# Fitting a two-helix minibinder to a LamB/YcsF family protein

The binder covers a patch of the target built from three stretches of helix. The first offers small alanines, A15 and A16, followed by L17, P19 and Y20. The second contributes Q47 and H48. The third runs from P202 to D216 and is studded with charge: R206, H209, R212 and D216 all face the binder. The patch is therefore partly shallow and greasy, partly polar and strongly charged.

The target is a bacterial LamB/YcsF family protein, possibly one domain of it: MKLNCDMAEGAGCEAALMPYLDQANIACGAHAGGPELMRSIVALARQHDVSIGAHPGYPDREHFGRESLSATPDQIQAWVTEQVERLAAMSPVDYVKPHGALYHGMHQQPTVMEAIRRAVGELPLMGPAPFAEGLGWSEAFADRRYQADGTLVPRSEARAVLNETETLAQVRQLISDGSVTTDSGGTLALEATTLCVHGDNPAGVRVIHVIREILDAG

The binder is a 69-residue minibinder, and its starting sequence was: MSEDEEAELVARIFRQAEEVLQELAELGDGLDGEERREWKKVVKRLQRRVAPIYIRYRLDLEERRRRRR

Backbone model:
């Protein structure tokens, strides 16, 4: 299982996290970041032999790309194409992980998925387990609480982000059993190929070295 | 020292340490394939040993700054 993190979003720990990563999802200047930060993080990822992915979002910096904009499929395709091309001008792009509302829109709205697929061409897509069938990367979250339907507990809820103990327990369960325990106490199978830690979640960031050890042993 | 000054110092020290560790990794470019791979593994372990200390200091400083706001 690979380890990934969203980068160039302003969390400020990129250099400390990069040694642990297999994949870096680099913000392309729409929801966060910009050319200077992108170039800096690309250089850092190359120094550490980390795979470089585009992290395109809705062009809404104010809401950090977490709110869907009213847009046609052609507009979504154009926005994702432009963002992927910005990163491609700096380095070969190995995959694409959409950000925020685009990420969730992939499994919620077939027209959003189609627009993103047209934009990224043959590049592998990273999407959320359990909704990642047919994608290049099936992603689980180390530091987020799951609901029984396979979605995440909304960020607006206090229990949405796991503490250190909960994060490590979820990672161990994902590796040993291929599952997570949901907010209702049930078991949800997740067939994940990559694991995300969010750079803005202090609990997950504090234990990333332990997460790396768990993944390397498995 | 102010919290902003402490944060700047810690960031600078980590950046300097990272630069030295990267230069150590590049010294391996003159080794053959097997020795080069082993050297890079050693440097990666050093990077991973240093990073938790920086992460802890950084997160503690950010938490103190948030509490003051």
């Amino acid at each position: 299982m690979k380890l990934n993190c969203d980068m160039a979003e302003g969390a400020g720990c990129e250099a400390a996290l990069m040694p642990y990563l297999d994949q870096a999802n680099i913000a392309c200047g729409a929801h966060a970041g910009g050319p200077e930060l992108m170039r800096s993080i690309v250089a850092l990822a190359r120094q550490h032999d980390v795979s470089i992915g585009a992290h395109p979002g809705y062009p809404d910096r104010e809401h950090f790309g977490r709110e869907s904009l009213s847009a046609t499929p052609d507009q979504i395709q154009a926005w994702v194409t432009e963002q992927v091309e910005r990163l491609a001008a700096m380095s070969p792009v190995d995959y694409v992980k959409p950000h925020g509302a685009l990420y969730h829109g992939m499994h919620q709205q077939p027209t959003v998925m189609e627009a993103i697929r047209r934009a990224v061409g043959e590049l592998p897509l990273m999407g959320p387990a359990p909704f990642a069938e047919g994608l290049g990367w099936s992603e689980a979250f180390a530091d987020r609480r799951y609901q029984a339907d396979g979605t995440l507990v909304p960020r607006s809820e206090a229990r949405a982000v796991l503490n250190e103990t909960e994060t490590l327990a979820q990672v161990r369960q994902l590796i040993s059993d291929g599952s997570v325990t949901t907010d209702s106490g049930g078991t949800l199978a997740l067939e994940a190929t990559t694991l995300c830690v969010h750079g803005d979640n202090p609990a997950g960031v504090r234990v990333i070295h332990v997460i790396r050890e768990i993944l390397d042993a498995g | 020292m102010s919290e902003d000054e402490e944060a700047e110092l810690v960031a600078r020290i980590f950046r300097q340490a990272e630069e030295v560790l990267q230069e150590l990794a590049e010294l391996g470019d003159g080794l053959d394939g097997e020795e080069r791979r082993e050297w890079k593994k050693v440097v990666k372990r050093l990077q991973r040993r240093v990073a938790p200390i920086y992460i802890r200091y950084r997160l503690d400083l950010e938490e103190r700054r948030r509490r003051r706001r």

Two binder helices make the contacts. On helix 1, F14 packed on target A15 and A16, E18 hydrogen-bonded to H48, and Q22 lay against Q47. Helix 2 did most of the work, from K44 through R48 and I55 to D60.

Both the structures and the outcomes below are computed, not measured, and real binding may differ. Each mutant was compared with the best design so far, which at first was the starting design.

## R56Q

R56 sits on helix 2, where it made only marginal contact with target R206, a residue of the same charge. The edit swapped it for a neutral, polar glutamine.

The mutant is predicted to be neutral, so R56 stayed. Q56 had no dependable placement in the model. Glutamine removes the positive charge facing R206 but supplies no negative one, which may be why little changed.

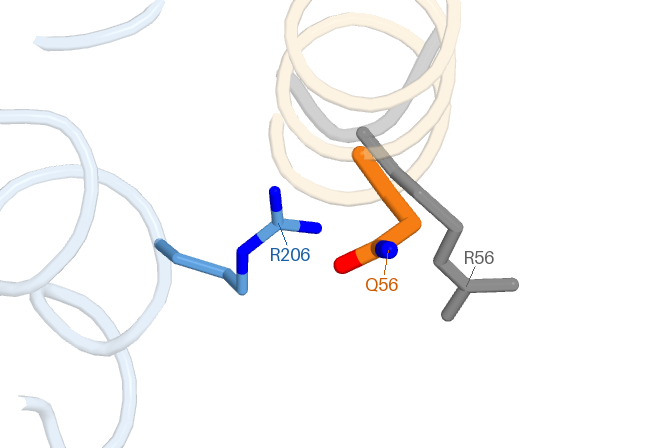
Close-up of R56Q, with the old side chain in gray, the new one in orange and target residue R206 in blue. Throughout, dashed lines are the polar contacts of just the one model drawn; some don't hold up in repeat predictions, and the text doesn't count them.

## A51V

A51, on helix 2, packed its small side chain against target A16 and Y20. Valine is also hydrophobic, but bulkier.

In the prediction this mutant came out behind the best design so far, and A51 was kept. The model gave no reliable position for V51, so its contacts cannot be read. The likeliest reason is size: the extra bulk may not fit where alanine did.

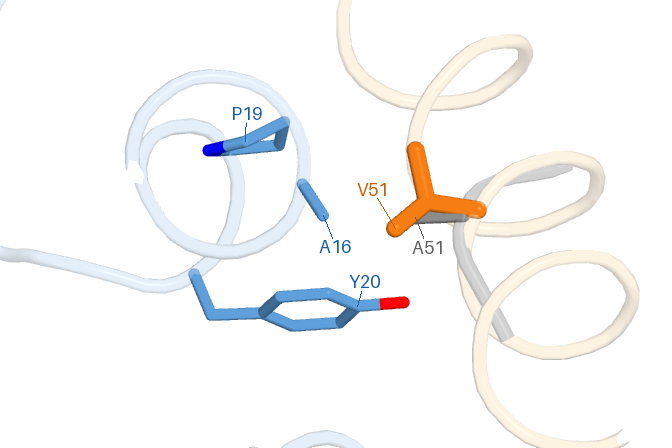
Close-up of A51V beside target residues A16, P19 and Y20.

## R48M

R48 was the busiest residue on helix 2. Its side chain hydrogen-bonded to the backbone of target P19, packed on P19, Y20 and R212, and formed a salt bridge with D216, despite the like charge of R212 nearby. Its own backbone also hydrogen-bonded to Y20. Methionine keeps a long side chain but has no charge.

The mutant scored below the best design so far and was not carried forward. M48 could not be placed with confidence. Methionine cannot form a salt bridge with D216, and that loss probably contributed.

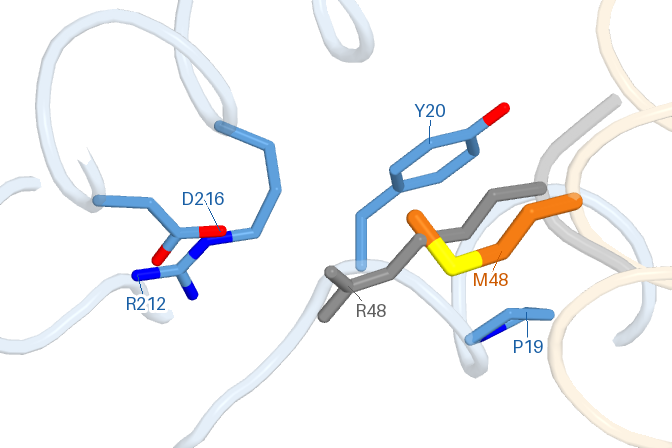
Close-up of R48M with target residues P19, Y20, R212 and D216.

## E18M and R56S

Two edits came together here. On helix 1, E18, which hydrogen-bonded to target H48, became methionine. On helix 2, R56, still only grazing R206, became serine.

The pair is predicted to boost binding, and both edits were carried forward. M18 packed on target A16, S56 touched R206 as lightly as the arginine had, and the binder's A25 now packed on Q47. A hydrophobic side chain suits an alanine surface, but the gain cannot be assigned to either edit alone.

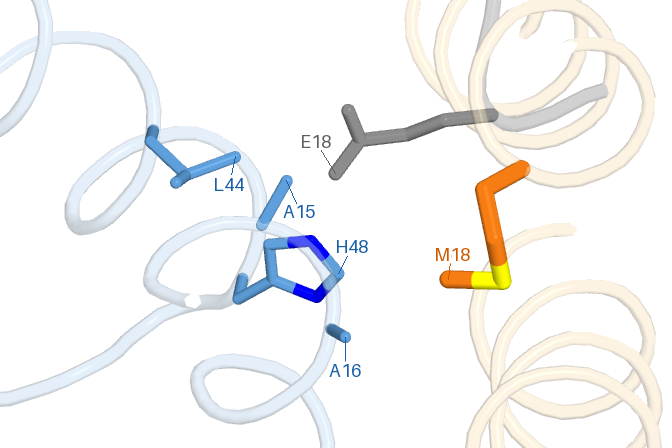
Close-up of E18M with target residues A15, A16, L44 and H48.

## M18Q

This edit returned to position 18, where M18 now packed on target A16, and replaced it with glutamine, similar in length but polar.

The mutant is predicted to diminish binding, so M18 stayed. Q18 made only slight contact with A15 and H48. Elsewhere, F14 regained its packing on A15 and A16 and Q22 its packing on Q47, while A25 lost its own contact with Q47. A polar group is probably a poorer partner for the alanines than methionine.

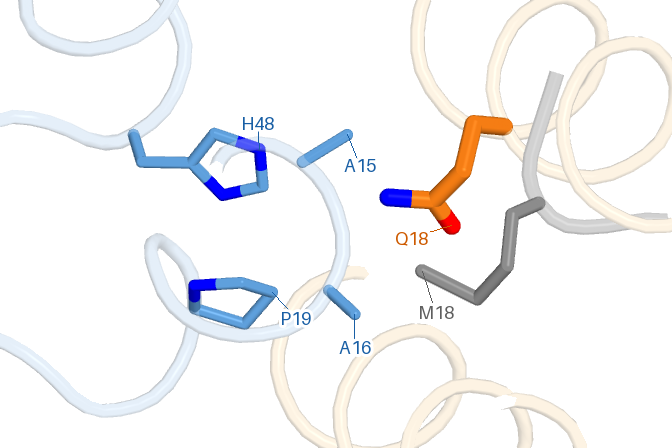
Close-up of M18Q with target residues A15, A16, P19 and H48.

## K44F

K44, on helix 2, used its side chain to hydrogen-bond to the backbone of target H48. Phenylalanine put a large, uncharged aromatic ring there.

This edit is predicted to be strongly deleterious, and K44 was retained. The model offered no trustworthy placement for F44. Phenylalanine's side chain cannot form hydrogen bonds of the kind lysine made, which is a plausible reason for the drop.

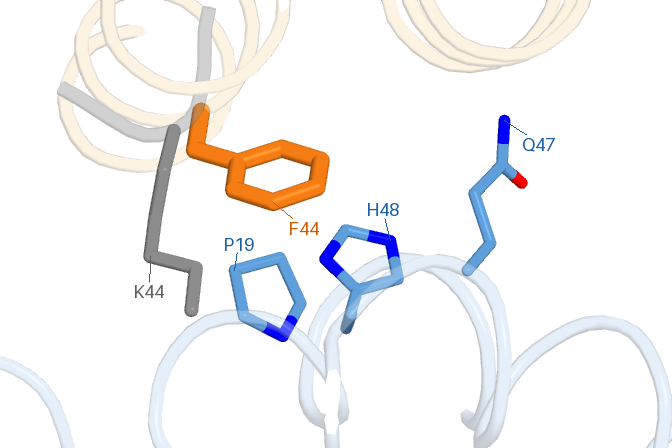
Close-up of K44F with target residues P19, Q47 and H48.

## R48K

Position 48 came up again, this time with an edit that kept the positive charge. In the best design so far, R48 still bonded to the backbone of target P19, packed on P19, Y20 and R212, and paired its own backbone with Y20.

The mutant scored far below that design, and R48 stayed in place. K48 had no settled position. Since lysine is also positive, charge alone seems not to be enough; arginine's larger head group, able to form more hydrogen bonds, may be what matters.

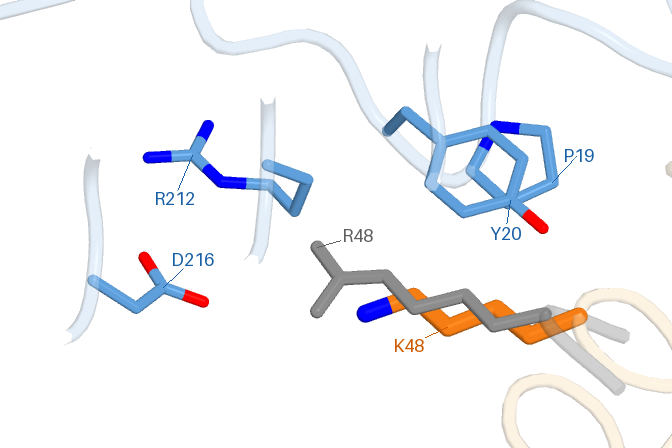
Close-up of R48K with target residues P19, Y20, R212 and D216.

## E63S

E63 lies toward the end of helix 2, where it made light contact with target R206. Serine is shorter and neutral.

The computed effect was a loss, so E63 remained. S63 held no lasting contact with the target. The likely cost is a negative charge close to the positive R206.

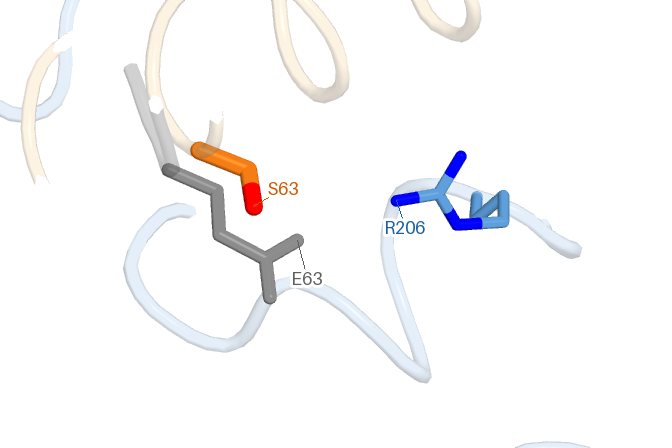
Close-up of E63S with target residue R206.

## M18N

Here M18, packed on target A16, was exchanged for asparagine, which is both shorter than methionine and polar.

The mutant came out far behind in the prediction, and M18 was kept. N18 was not placed reliably. As with glutamine, a polar side chain probably suits the alanine surface badly, and asparagine also has less reach.

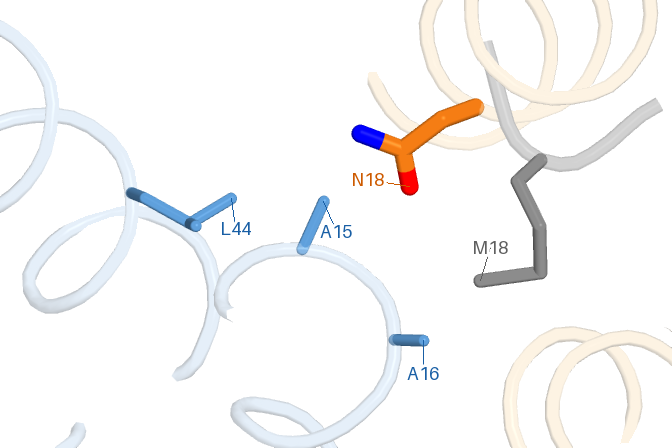
Close-up of M18N with target residues A15, A16 and L44.

## S56D

S56, carried in the best design so far, only brushed target R206. Aspartate is still small but brings a negative charge.

This edit is predicted to be beneficial, and D56 was carried forward. It formed a salt bridge with R206. F14 again packed on A15 and A16, and Q22 on Q47, while A25 lost its contact with Q47 and Y54 its packing on A16. The opposite charges of D56 and R206 offer the simplest explanation.

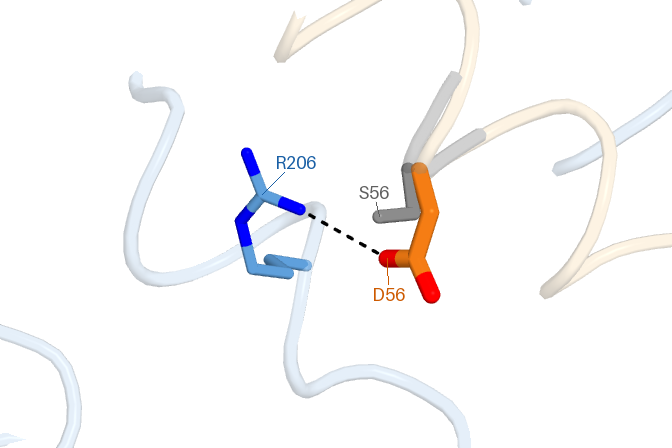
Close-up of S56D with target residue R206.

## A25Y

A25, near the end of helix 1, had no steady contact with the target at this stage. Tyrosine added a large aromatic side chain with a hydroxyl group.

The mutant is predicted to weaken binding severely, so A25 stayed. Yet it gained contacts: Y25 packed on target Q47 and H48 and hydrogen-bonded to D49, Q22 packed on and hydrogen-bonded to H48, and E26 hydrogen-bonded to Q47. F14, however, lost its packing on A15 and A16. The bulky tyrosine may have bought its contacts at the expense of that hydrophobic one.

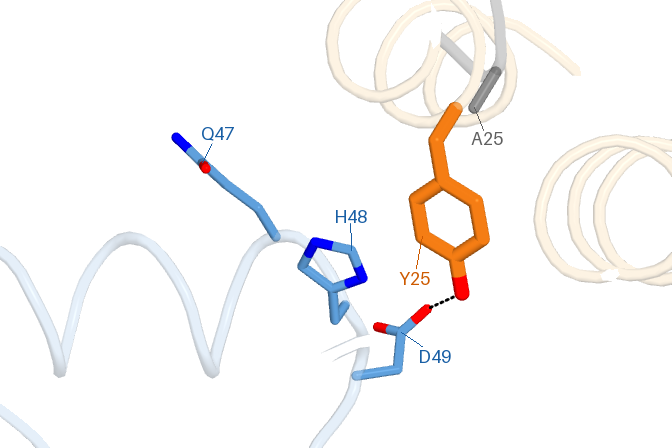
Close-up of A25Y with target residues Q47, H48 and D49.

## M18Q and R58K

M18Q returned, now paired with an edit on helix 2. M18 was touching target A15, P19 and H48 only lightly. R58 hydrogen-bonded through its side chain to the backbone of G12 and packed on G12 and C13; lysine kept its charge.

The double mutant scored far below the best design so far, and neither edit was kept. Q18 still grazed A15, while K58 packed on C13 alone. Losing the bond to G12 may have hurt, but the two edits cannot be separated here.

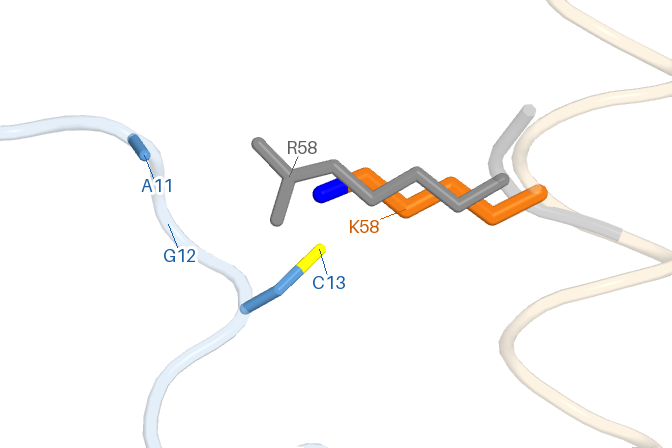
Close-up of R58K with target residues A11, G12 and C13.

## R48D and Y54V

R48, with its full set of contacts to target P19, Y20, R212 and D216, became aspartate, reversing its charge. Y54, which only skimmed A16, became the smaller valine.

Together these edits are predicted to be highly deleterious, and both were dropped. The whole binder shifted on the target. D48 bonded to Y20 through both backbone and side chain and packed on H209, but now sat near the like-charged E213. V54 packed on A16. On helix 1, R15 and M18 took over the alanine contacts from F14, and K44 lost its bond to H48. The reversed charge at 48 is a likely culprit, though Y54V may share the blame.

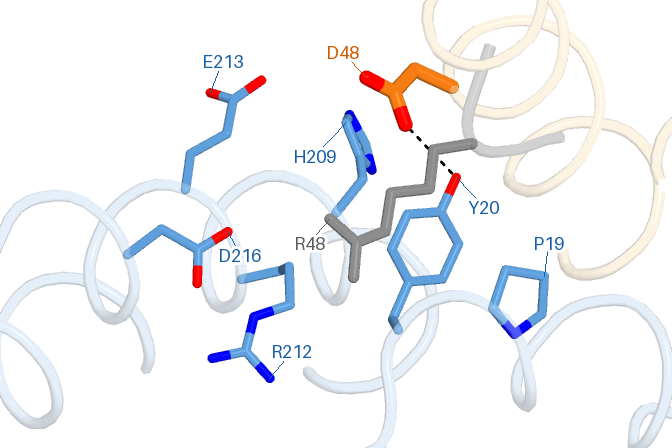
Close-up of R48D with target residues P19, Y20, H209, R212, E213 and D216.

## K44H

K44, still bonded through its side chain to the backbone of target H48, was replaced by histidine, which is shorter and often uncharged.

The prediction put this mutant far behind, and K44 was retained. H44 packed on P19 instead. Q22 gained a hydrogen bond to Q47, and the binder's Q47 packed on H48. These gains did not make up the difference, perhaps because histidine lacks lysine's reach and steady charge.

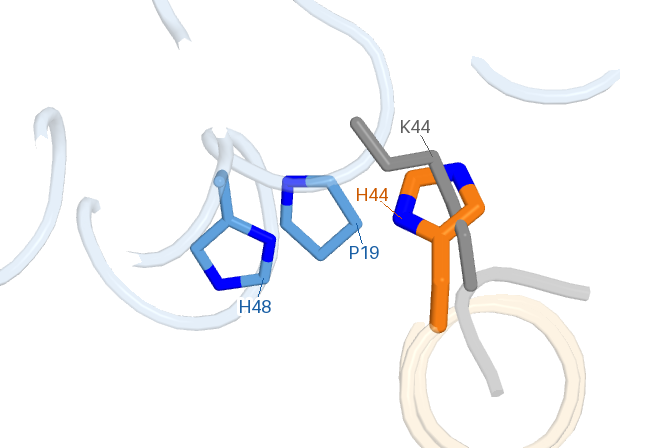
Close-up of K44H with target residues P19 and H48.

## Q47R and D56E

The binder's Q47, packed on target P19, became a longer, positively charged arginine. D56, in its salt bridge with R206, became glutamate, keeping the charge on a longer side chain.

Binding is predicted to drop sharply, and neither edit was kept. Neither new side chain could be placed dependably, so the contacts do not show which edit did the harm.

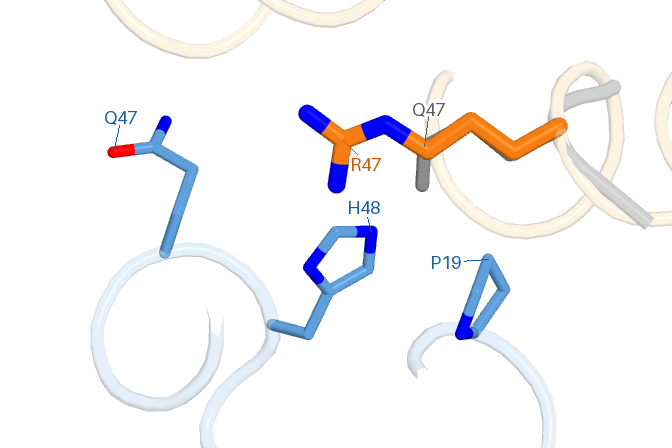
Close-up of Q47R with target residues P19, Q47 and H48.

## Q47T and I55E

Q47, against target P19, became the smaller threonine. I55, which packed on A16 and V205, became glutamate.

This double mutant also scored far below the best design so far, and both original residues stayed. Neither T47 nor E55 had a reliable position. A charged side chain facing hydrophobic A16 and V205 is the more obvious problem, but Q47T was not tested alone.

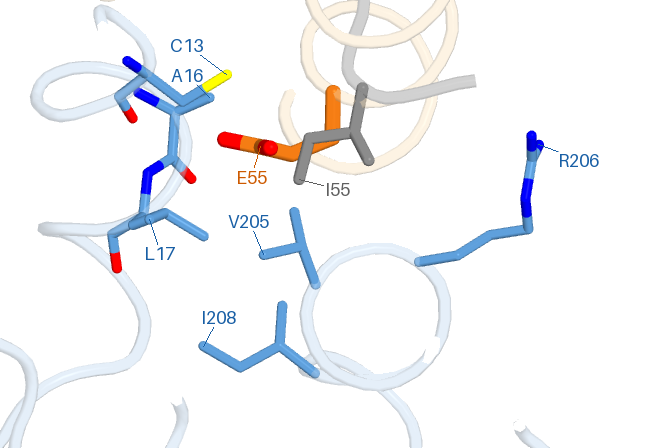
Close-up of I55E, laid onto the earlier design's pose, with target residues C13, A16, L17, V205, R206 and I208.

## P52K

P52, on helix 2, packed on target H209. Lysine replaced this compact, rigid residue with a long, flexible, positively charged one.

The mutant came out ahead in the prediction, and K52 was carried forward. It packed on H209 just as proline had, while A51 lost its packing on Y20 and R58 its packing on G12 and C13. The contacts do not explain the gain.

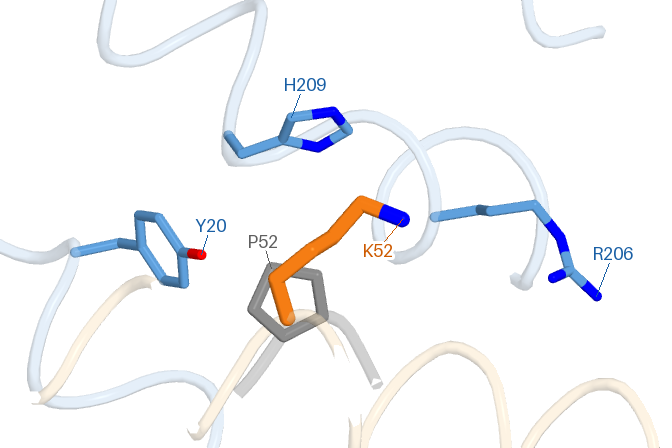
Close-up of P52K with target residues Y20, R206 and H209.

## D56E and D60L

Both D56 and D60 formed salt bridges with target R206. One edit lengthened D56 to glutamate; the other turned D60 into hydrophobic leucine.

The pair is predicted to diminish binding, so both aspartates stayed. Neither E56 nor L60 kept a steady contact with the target, though Y54 packed on A16 again. Losing both salt bridges to R206 fits the result, without showing which edit cost more.

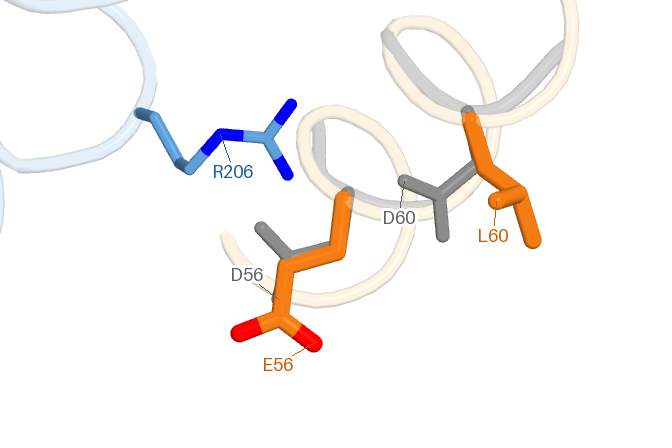
Close-up of D56E and D60L with target residue R206.

## The final design

The overall best design carries E18M, P52K and R56D, the last reached by way of serine. It is predicted to bind far better than the starting design, and its modelled interface is confident.

Its sequence is: MSEDEEAELVARIFRQAMEVLQELAELGDGLDGEERREWKKVVKRLQRRVAKIYIDYRLDLEERRRRRR

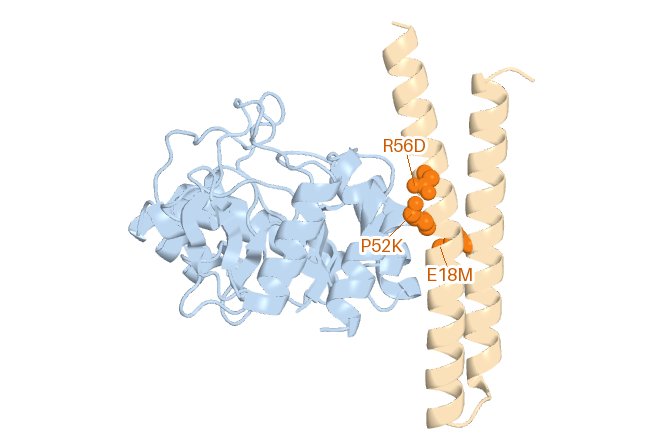
The whole final complex, with the target in pale blue, the binder in pale orange and the side chains that differ from the start as orange spheres.

## What this target wants from a binder

The predictions favor a binder whose second helix carries most of the interface. Position 48 calls for arginine, beside target P19, Y20 and D216: methionine and lysine each lost ground, as did aspartate when paired with Y54V. Position 44 favors lysine, which reaches the backbone of H48; both aromatic replacements were costly.

Around target R206, the predictions favor negative charge. Aspartate at 56 improved on serine, and removing the charge at 63 hurt. D60 probably helps too, but it was changed only alongside D56. Glutamate at 56 was never tried alone, so its poor showing is only suggestive.

Facing A15, A16 and V205, the favored side chains are hydrophobic and sized to fit. Methionine at 18 outscored glutamine and asparagine, though its advantage over the original glutamate was never isolated. Alanine at 51 beat valine, and isoleucine at 55 looks worth keeping, though it was tested only together with Q47T. F14 and L59 also pack here but were never varied.

At 52, lysine beside H209 is favored over proline, for reasons the contacts leave open. What to avoid is bulk at 25 or 51, polar side chains at 18, and the loss of arginine at 48 or lysine at 44. A25Y adds a wider caution: new contacts did not guarantee a better prediction when F14 lost its place on the alanines.